Designing a binder for GTP cyclohydrolase

This site on a Bacteroidota GTP cyclohydrolase mixes aromatic rings with charged and polar groups. Covering a ring frees it from water, which is favorable, but covering a polar group is costly unless it finds a new partner. A binder has to manage both on one surface. Every structure and binding effect described here is computed, not measured.

The target sequence is: MAFIFPKTLEECFKQIDGFWHDSIKVKVKQWTEDEFSGKAHHGFGMWLRNNWQLWGGSRLSKYFNNLGIFHPDDMSGIILDSYHRYLTGKEIKLEEQINFYQEYWRNANEQNKKK

The starting design, a 94-residue helical minibinder, is: MTLKELVEEYIELFRKQGFEITEEIKKMLFDLVDDFVNFFKENGVEHDEDDALLYFVAALMEVKVNMKKGKDPDKIHEIVDNFFKELLEELRSQ

Computed backbone of the complex, before any changes:
Amino acid sequence: MAFIFPKTLEECFKQIDGFWHDSIKVKVKQWTEDEFSGKAHHGFGMWLRNNWQLWGGSRLSKYFNNLGIFHPDDMSGIILDSYHRYLTGKEIKLEEQINFYQEYWRNANEQNKKK
Amino acid sequence: MTLKELVEEYIELFRKQGFEITEEIKKMLFDLVDDFVNFFKENGVEHDEDDALLYFVAALMEVKVNMKKGKDPDKIHEIVDNFFKELLEELRSQ
Repeated sequence: MAFIFPKTLEECFKQIDGFWHDSIKVKVKQWTEDEFSGKAHHGFGMWLRNNWQLWGGSRLSKYFNNLGIFHPDDMSGIILDSYHRYLTGKEIKLEEQINFYQEYWRNANEQNKKK
Repeated sequence: MTLKELVEEYIELFRKQGFEITEEIKKMLFDLVDDFVNFFKENGVEHDEDDALLYFVAALMEVKVNMKKGKDPDKIHEIVDNFFKELLEELRSQ
């Protein structure tokens, strides 16, 4: 299936590739995934959350919802970590990323008896 | 790399992507560097050079999206200044 608009991780990578000058990509490759994610969370991550409507109602937010990811910060976190892996030639391991956030929220919900 | 050097690179990139980069748009882009520096300095928010690069890349993405929407440079300038204010608010509130 061919996708015309950004509604999957692959489409996210294509759009980020078009946004970023090669000089930025070279610099980002020199950072660890955690360094990149931490530096990008507020500025670039904020842009992604707002401009790709990760707060709801977009095809991209539905893509993540169908994978079991519901918080926009988690969605942008997956996009950022996955993009860094893509740039550095590493496996995306999307299922592992999804499981991490689902376990995080499961544990948080179990600690909160007021649900 | 300085933010002015980044702007020069992005002018070239935008032209390759088919955007018409007028002298008015160039002026707006360089004015945004000054706005960014002044906003962060006046609000006392600390950041390193690498943080600043990524923050400003996000601003340049906002410029690109609004050029595609056909907005004029004065409106784009206003939109990106508001983006800087939102960013500062996020950084200070956490």

Each variant makes swaps in the binder and is compared with the best design so far. Swaps arrive together, so an outcome belongs to the whole set.

Problem: Is it true that Q17D+D50S+L54E leaves binding unaffected?

Solution: No, predicted binding drops sharply. Q17 in binder helix 1 hydrogen-bonds to the backbone of target G18. In helix 3, D50 forms a salt bridge with target K27, and L54 lies against target W31, F36, K39 and A40. The variant cannot be placed reliably, but a charge in that largely nonpolar patch is a plausible liability. The starting design stays.

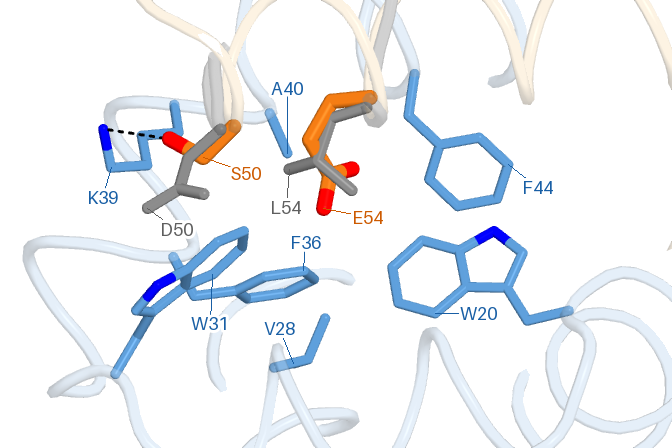
L54E and D50S near target W31, F36 and K39, with old side chains gray, new ones orange and target residues blue. These views use one predicted model apiece and draw its polar contacts as dashes; the text follows the consensus of the predictions, so the two can differ.

Problem: What does D50Y+M61V do to the interaction?

Solution: It loosens the modelled interaction greatly and is set aside. Tyrosine still touches target K27 but cannot form a salt bridge. M61, in binder helix 3, spans target F19, F44 and W47, whereas the shorter valine misses F44. Both losses may matter.

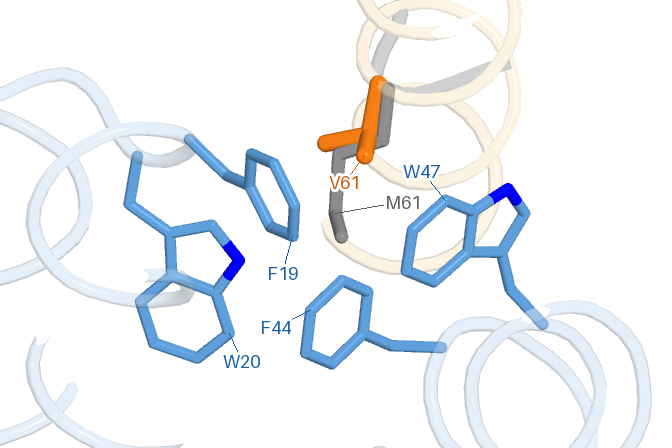
M61V with target F19, F44 and W47.

Problem: If only variants that improve binding make the budget, does E9T+A58E qualify?

Solution: It doesn't; predicted binding falls a long way. In binder helix 1, threonine loses E9's hydrogen bond to target S23. In helix 3, A58 only grazes target G43, F44 and W47. Glutamate adds a hydrogen bond to the F44 backbone, but this position may have little room for a larger side chain.

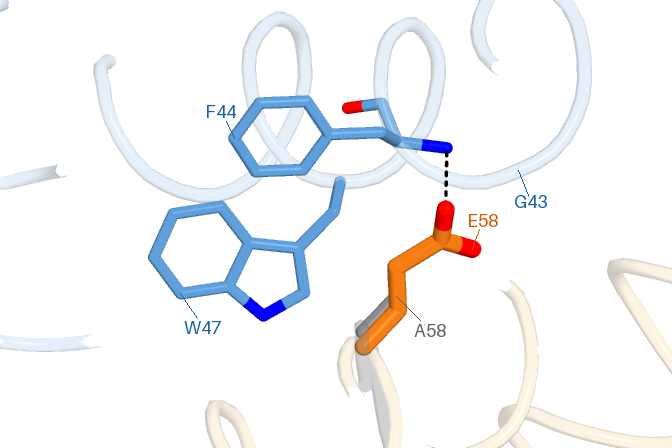
A58E with target G43, F44 and W47.

Problem: Is Y10L+E62Q an upgrade?

Solution: No, a predicted downgrade. Y10, in binder helix 1, rests on target W20 and H21 and hydrogen-bonds to the backbone of F19 and H21. Leucine, with neither ring nor hydroxyl, hardly makes contact. In helix 3, glutamine keeps E62's hydrogen bonds to target W47 and N51, so the missing tyrosine is the likelier cause.

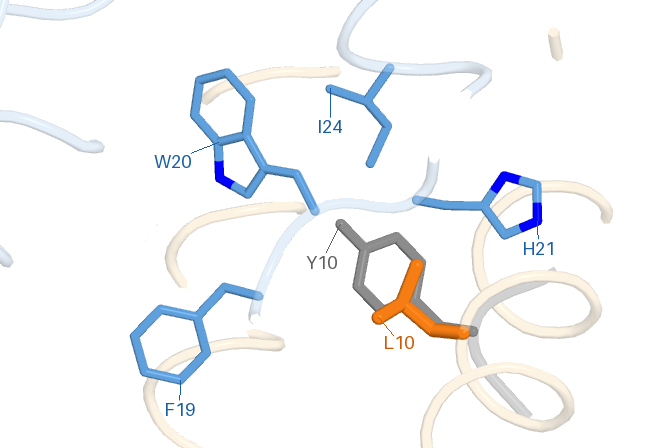
Y10L with target F19, W20 and H21.

Problem: What happens to binding with Q17N+A58L+E62V?

Solution: It is predicted to get much weaker. Asparagine, one carbon shorter than glutamine, loses target G18, and valine cannot make E62's hydrogen bonds. Leucine sits against target G43, F44 and W47, yet the binder's L54 and V65 lose aromatic partners, perhaps because the added bulk shifts helix 3.

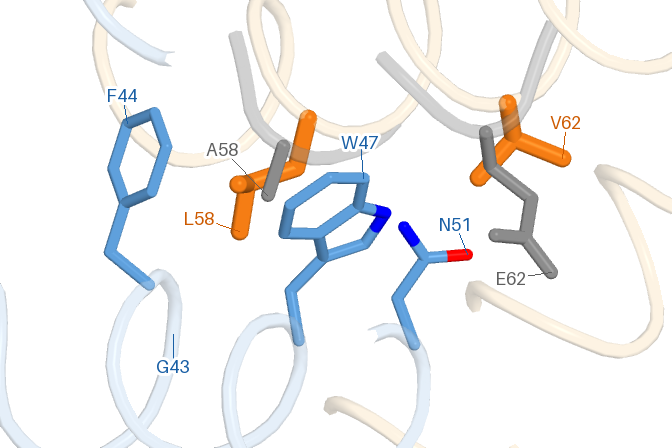
A58L and E62V with target G43, F44, W47 and N51.

Problem: Does E9N+M61Y+E62K damage the interface?

Solution: Yes, predicted binding suffers. Asparagine keeps the hydrogen bond to target S23, and tyrosine meets the same rings as M61. Lysine still lies on target W47 but hydrogen-bonds to neither it nor N51. That is the clearest loss, though tyrosine may also fit less well.

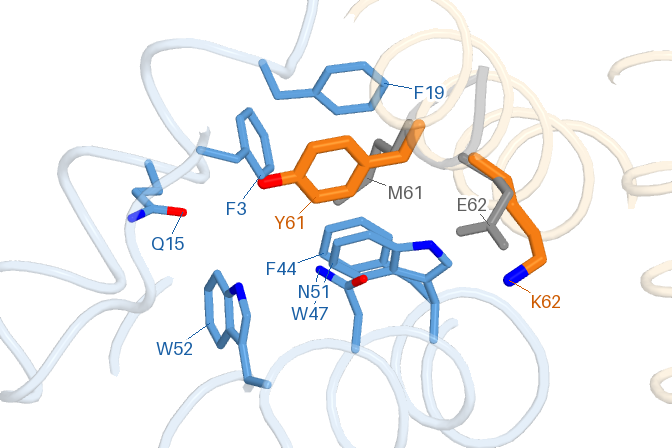
M61Y and E62K with target F19, F44, W47 and N51.

Problem: Is it true that E9R+L91A makes no difference?

Solution: No, computed binding drops. Arginine touches target H21 and S23 without the hydrogen bond to S23. In binder helix 4, alanine is too short to replace L91 against target H42, and L87 loses that contact too. Both edges of the interface appear to give something up.

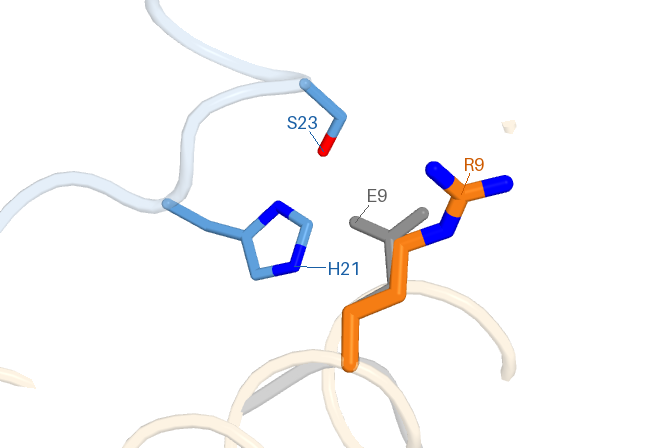
E9R with target H21 and S23.

Problem: How does V57D+V65K+F83Y affect the interaction?

Solution: It loosens the predicted interaction. In binder helix 3, aspartate gains a hydrogen bond to target W20 but puts a charge where V57 covers W20 and I24. Lysine trades V65's contact with target W47 for a hydrogen bond to N51. In helix 4, residue 83 also loses W47. The new bonds apparently do not repay the lost nonpolar cover.

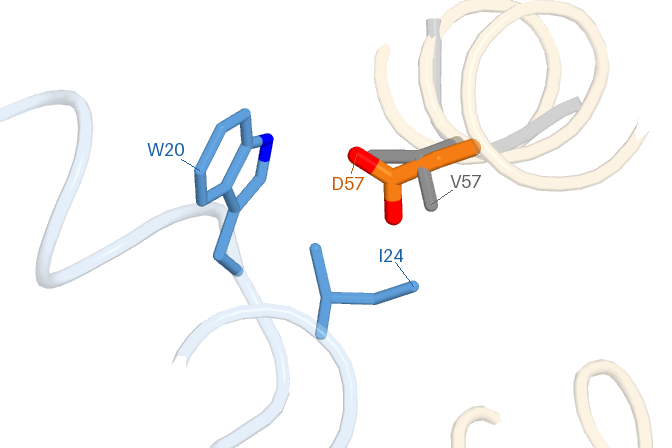
V57D with target W20 and I24.

Problem: With a budget only for better binders, does Y10R+E62D+E86Y qualify?

Solution: It doesn't; predicted binding goes far down, and no trustworthy complex emerges. The swaps remove Y10's ring, shorten the side chain that reaches target W47 and N51, and enlarge E86, which touches target M46 from binder helix 4. Their separate effects cannot be read.

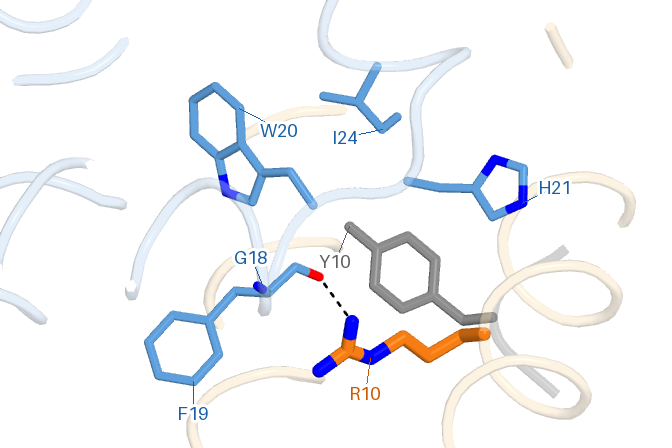
Y10R with target F19, W20 and H21.

Problem: Is Q17E+M61G an upgrade?

Solution: No, it is modelled as a downgrade. Glutamate lacks glutamine's hydrogen-bond donor and merely brushes target G18. Glycine withdraws M61's side chain from among target F19, F44 and W47, probably leaving a gap, and it also tends to destabilize helices.

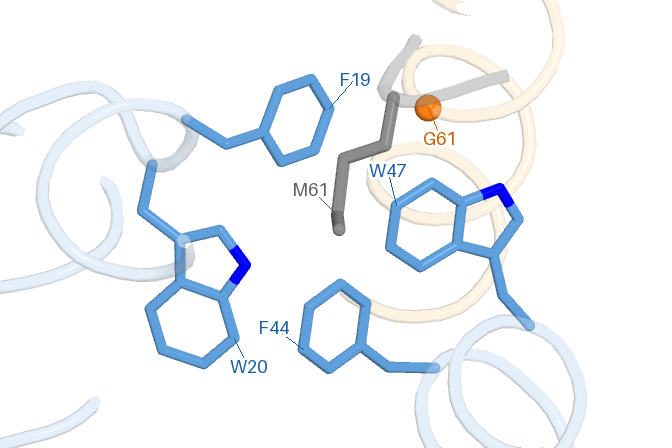
M61G with target F19, F44 and W47.

Problem: What happens if we go with D50E+L54F+M61W?

Solution: Predicted binding gets weaker. Glutamate keeps the salt bridge to target K27, and the new rings reach further, F54 to target W20, V28 and F44, and W61 to target Q15, I16 and W52. However, the binder's L6, E9 and L13 all lose contacts. Bulk on helix 3 may lever helix 1 away, so touching more residues need not mean fitting better.

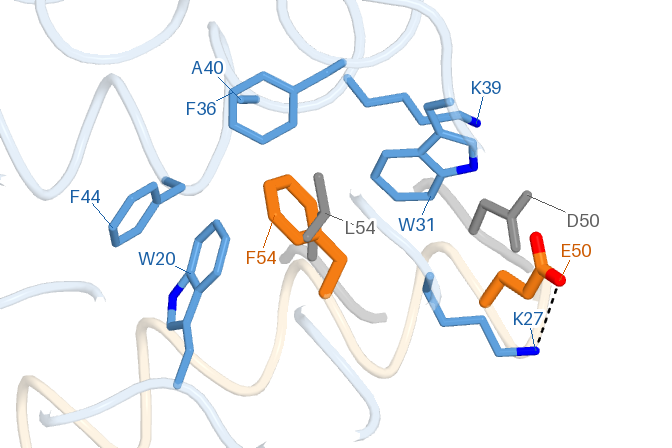
L54F and D50E with target W20, K27, W31, F36 and F44.

Problem: Does M1H+Q17A+E62R harm the interface?

Solution: Yes, predicted binding suffers badly. The binder's first residue only skims target S23 before and after. Alanine gives up the hydrogen bond to target G18, arginine gives up those to W47 and N51, and the binder's V65 and F83 slip off W47. These losses probably add up.

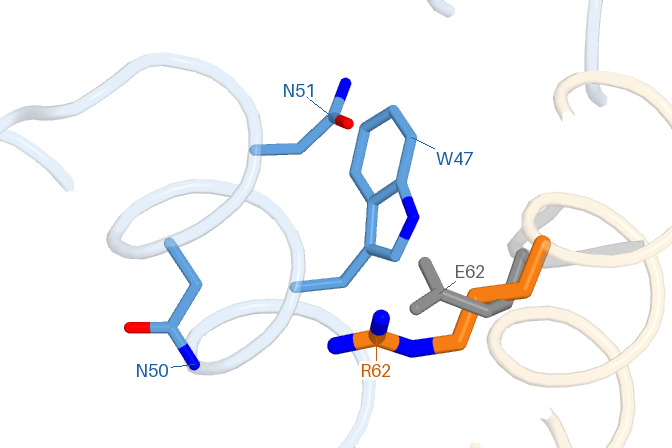
E62R with target W47, N50 and N51.

Problem: Is it true that K64Q+K68M leaves binding unaffected?

Solution: No, predicted binding rises, and both swaps are carried forward. In binder helix 3, glutamine keeps K64's contact with target F19 without the charge. K68 has no lasting partner, whereas methionine settles against target M1 and F3. The binder's V65 also gains target F19. Neutral side chains plausibly suit this nonpolar corner better than lysines.

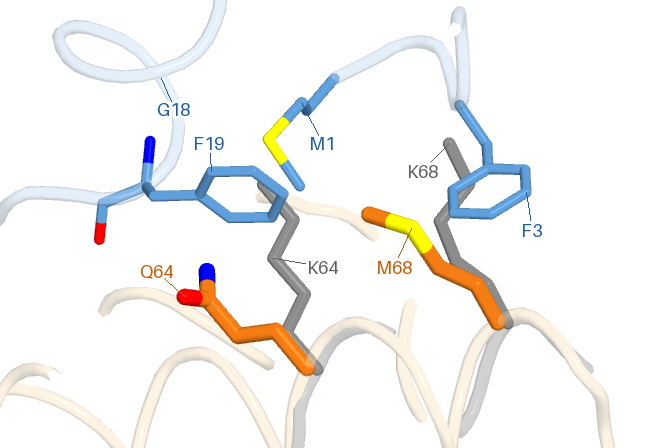
K68M and K64Q with target M1, F3 and F19.

Problem: What does M68R+E86F+E90M do to the interaction?

Solution: It loosens the computed interaction and is set aside. Arginine leaves target M1 and F3 for A2, while phenylalanine simply keeps E86's contact with target M46. In binder helix 4, methionine forfeits E90's hydrogen bond to target H42 and salt bridge with R49. Charge seems to be added beside a nonpolar patch and removed where it has partners.

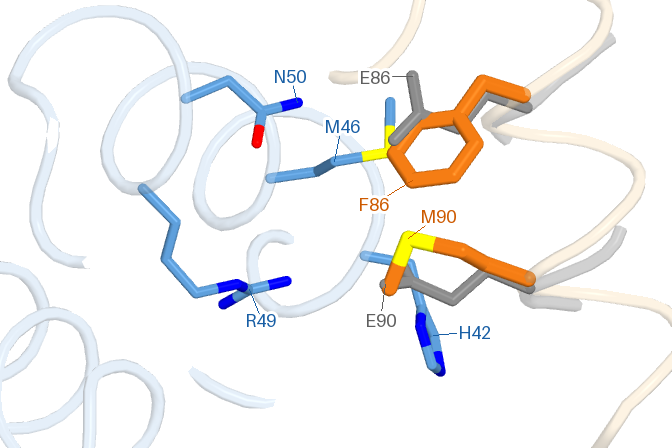
E90M and E86F with target H42, M46 and R49.

Problem: If only gains in binding are worth the budget, does M61F+L87E qualify?

Solution: It doesn't; predicted binding falls steeply. Phenylalanine meets the same target rings as M61, but the binder's Y10 loses target W20, perhaps because a rigid ring adapts less well than methionine. In helix 4, glutamate trades L87's contact with target H42 for G43 and M46, neither of which offsets its charge.

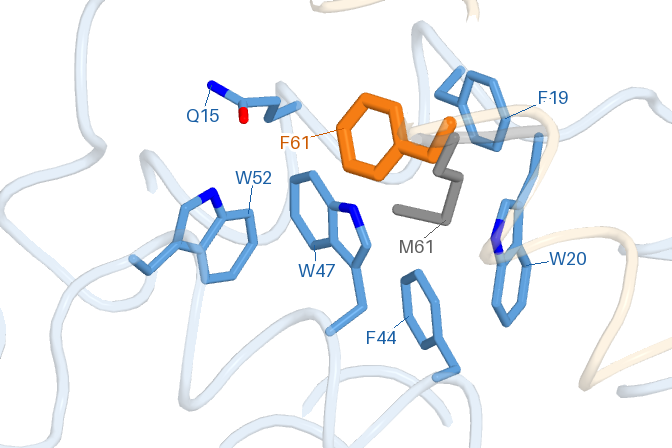
M61F with target F19, W20, F44 and W47.

Problem: Is D51T+L54M+E86S an upgrade?

Solution: Yes, a predicted upgrade, and all three swaps join the best design so far. In binder helix 3, threonine gives up D51's salt bridge with target K39, and serine in helix 4 still touches target M46. Methionine keeps all of L54's partners and adds target F44. A flexible chain may fill this pocket without the crowding of a ring, although no variant tests it alone.

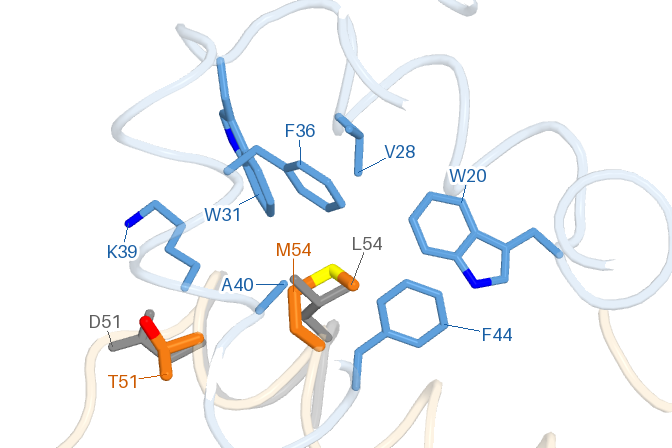
L54M and D51T with target W20, W31, F36, K39 and F44.

Problem: What happens to binding with Y10V+Q64W?

Solution: It is predicted to get far weaker, so neither swap is kept. Tryptophan adds a contact with target Q15. Valine, however, only touches target F19 and loses Y10's backbone hydrogen bonds, while the binder's L13 and Q17 let go of target H21 and G18. Helix 1 seems to depend on its tyrosine.

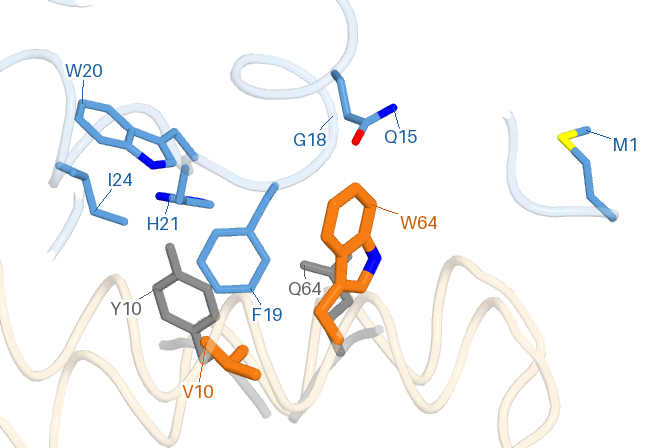
Y10V and Q64W with target Q15, G18, F19, W20 and H21.

The best design overall carries D51T+L54M+K64Q+K68M+E86S. It is predicted to bind better than the starting design, and its interface is modelled with confidence.

Its sequence is: MTLKELVEEYIELFRKQGFEITEEIKKMLFDLVDDFVNFFKENGVEHDEDTALMYFVAALMEVQVNMMKGKDPDKIHEIVDNFFKSLLEELRSQ

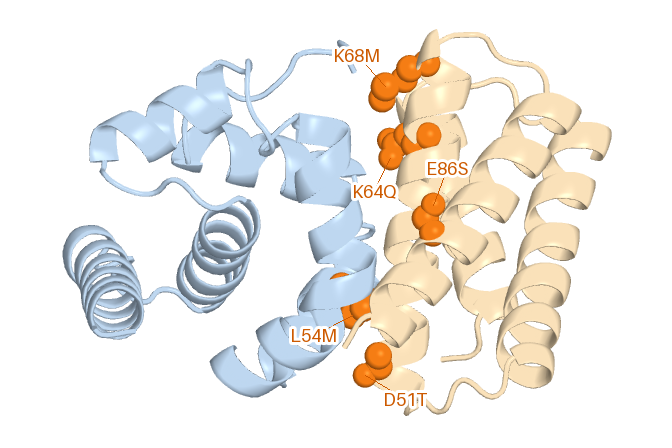
The whole final complex, with the target pale blue, the binder pale orange and side chains that differ from the start as orange spheres.

The predictions favor a binder whose helix 3 covers the target's aromatic rings with adaptable nonpolar side chains. That means methionine at 54 against target W20, W31, F36 and F44, methionine at 61 among target F19, F44 and W47, and methionine at 68 toward target M1. Valines at 57 and 65, a small alanine at 58 and a neutral glutamine at 64 complete this face, with F83, L87 and L91 covering its flank from helix 4.

Around that core, the predictions favor well-matched polar groups: binder Y10 and Q17 for the target's backbone, E9 for target S23, D50 for target K27, E62 for target N51, and E90 for target H42 and R49. The binder's salt bridge from 51 appears dispensable, and serine suffices at 86. Since no swap is tested alone, these preferences are inferences. They argue against unpaired charges on the nonpolar face, rings at 54 or 61, shrinking 61, enlarging 58 and replacing the tyrosine at 10.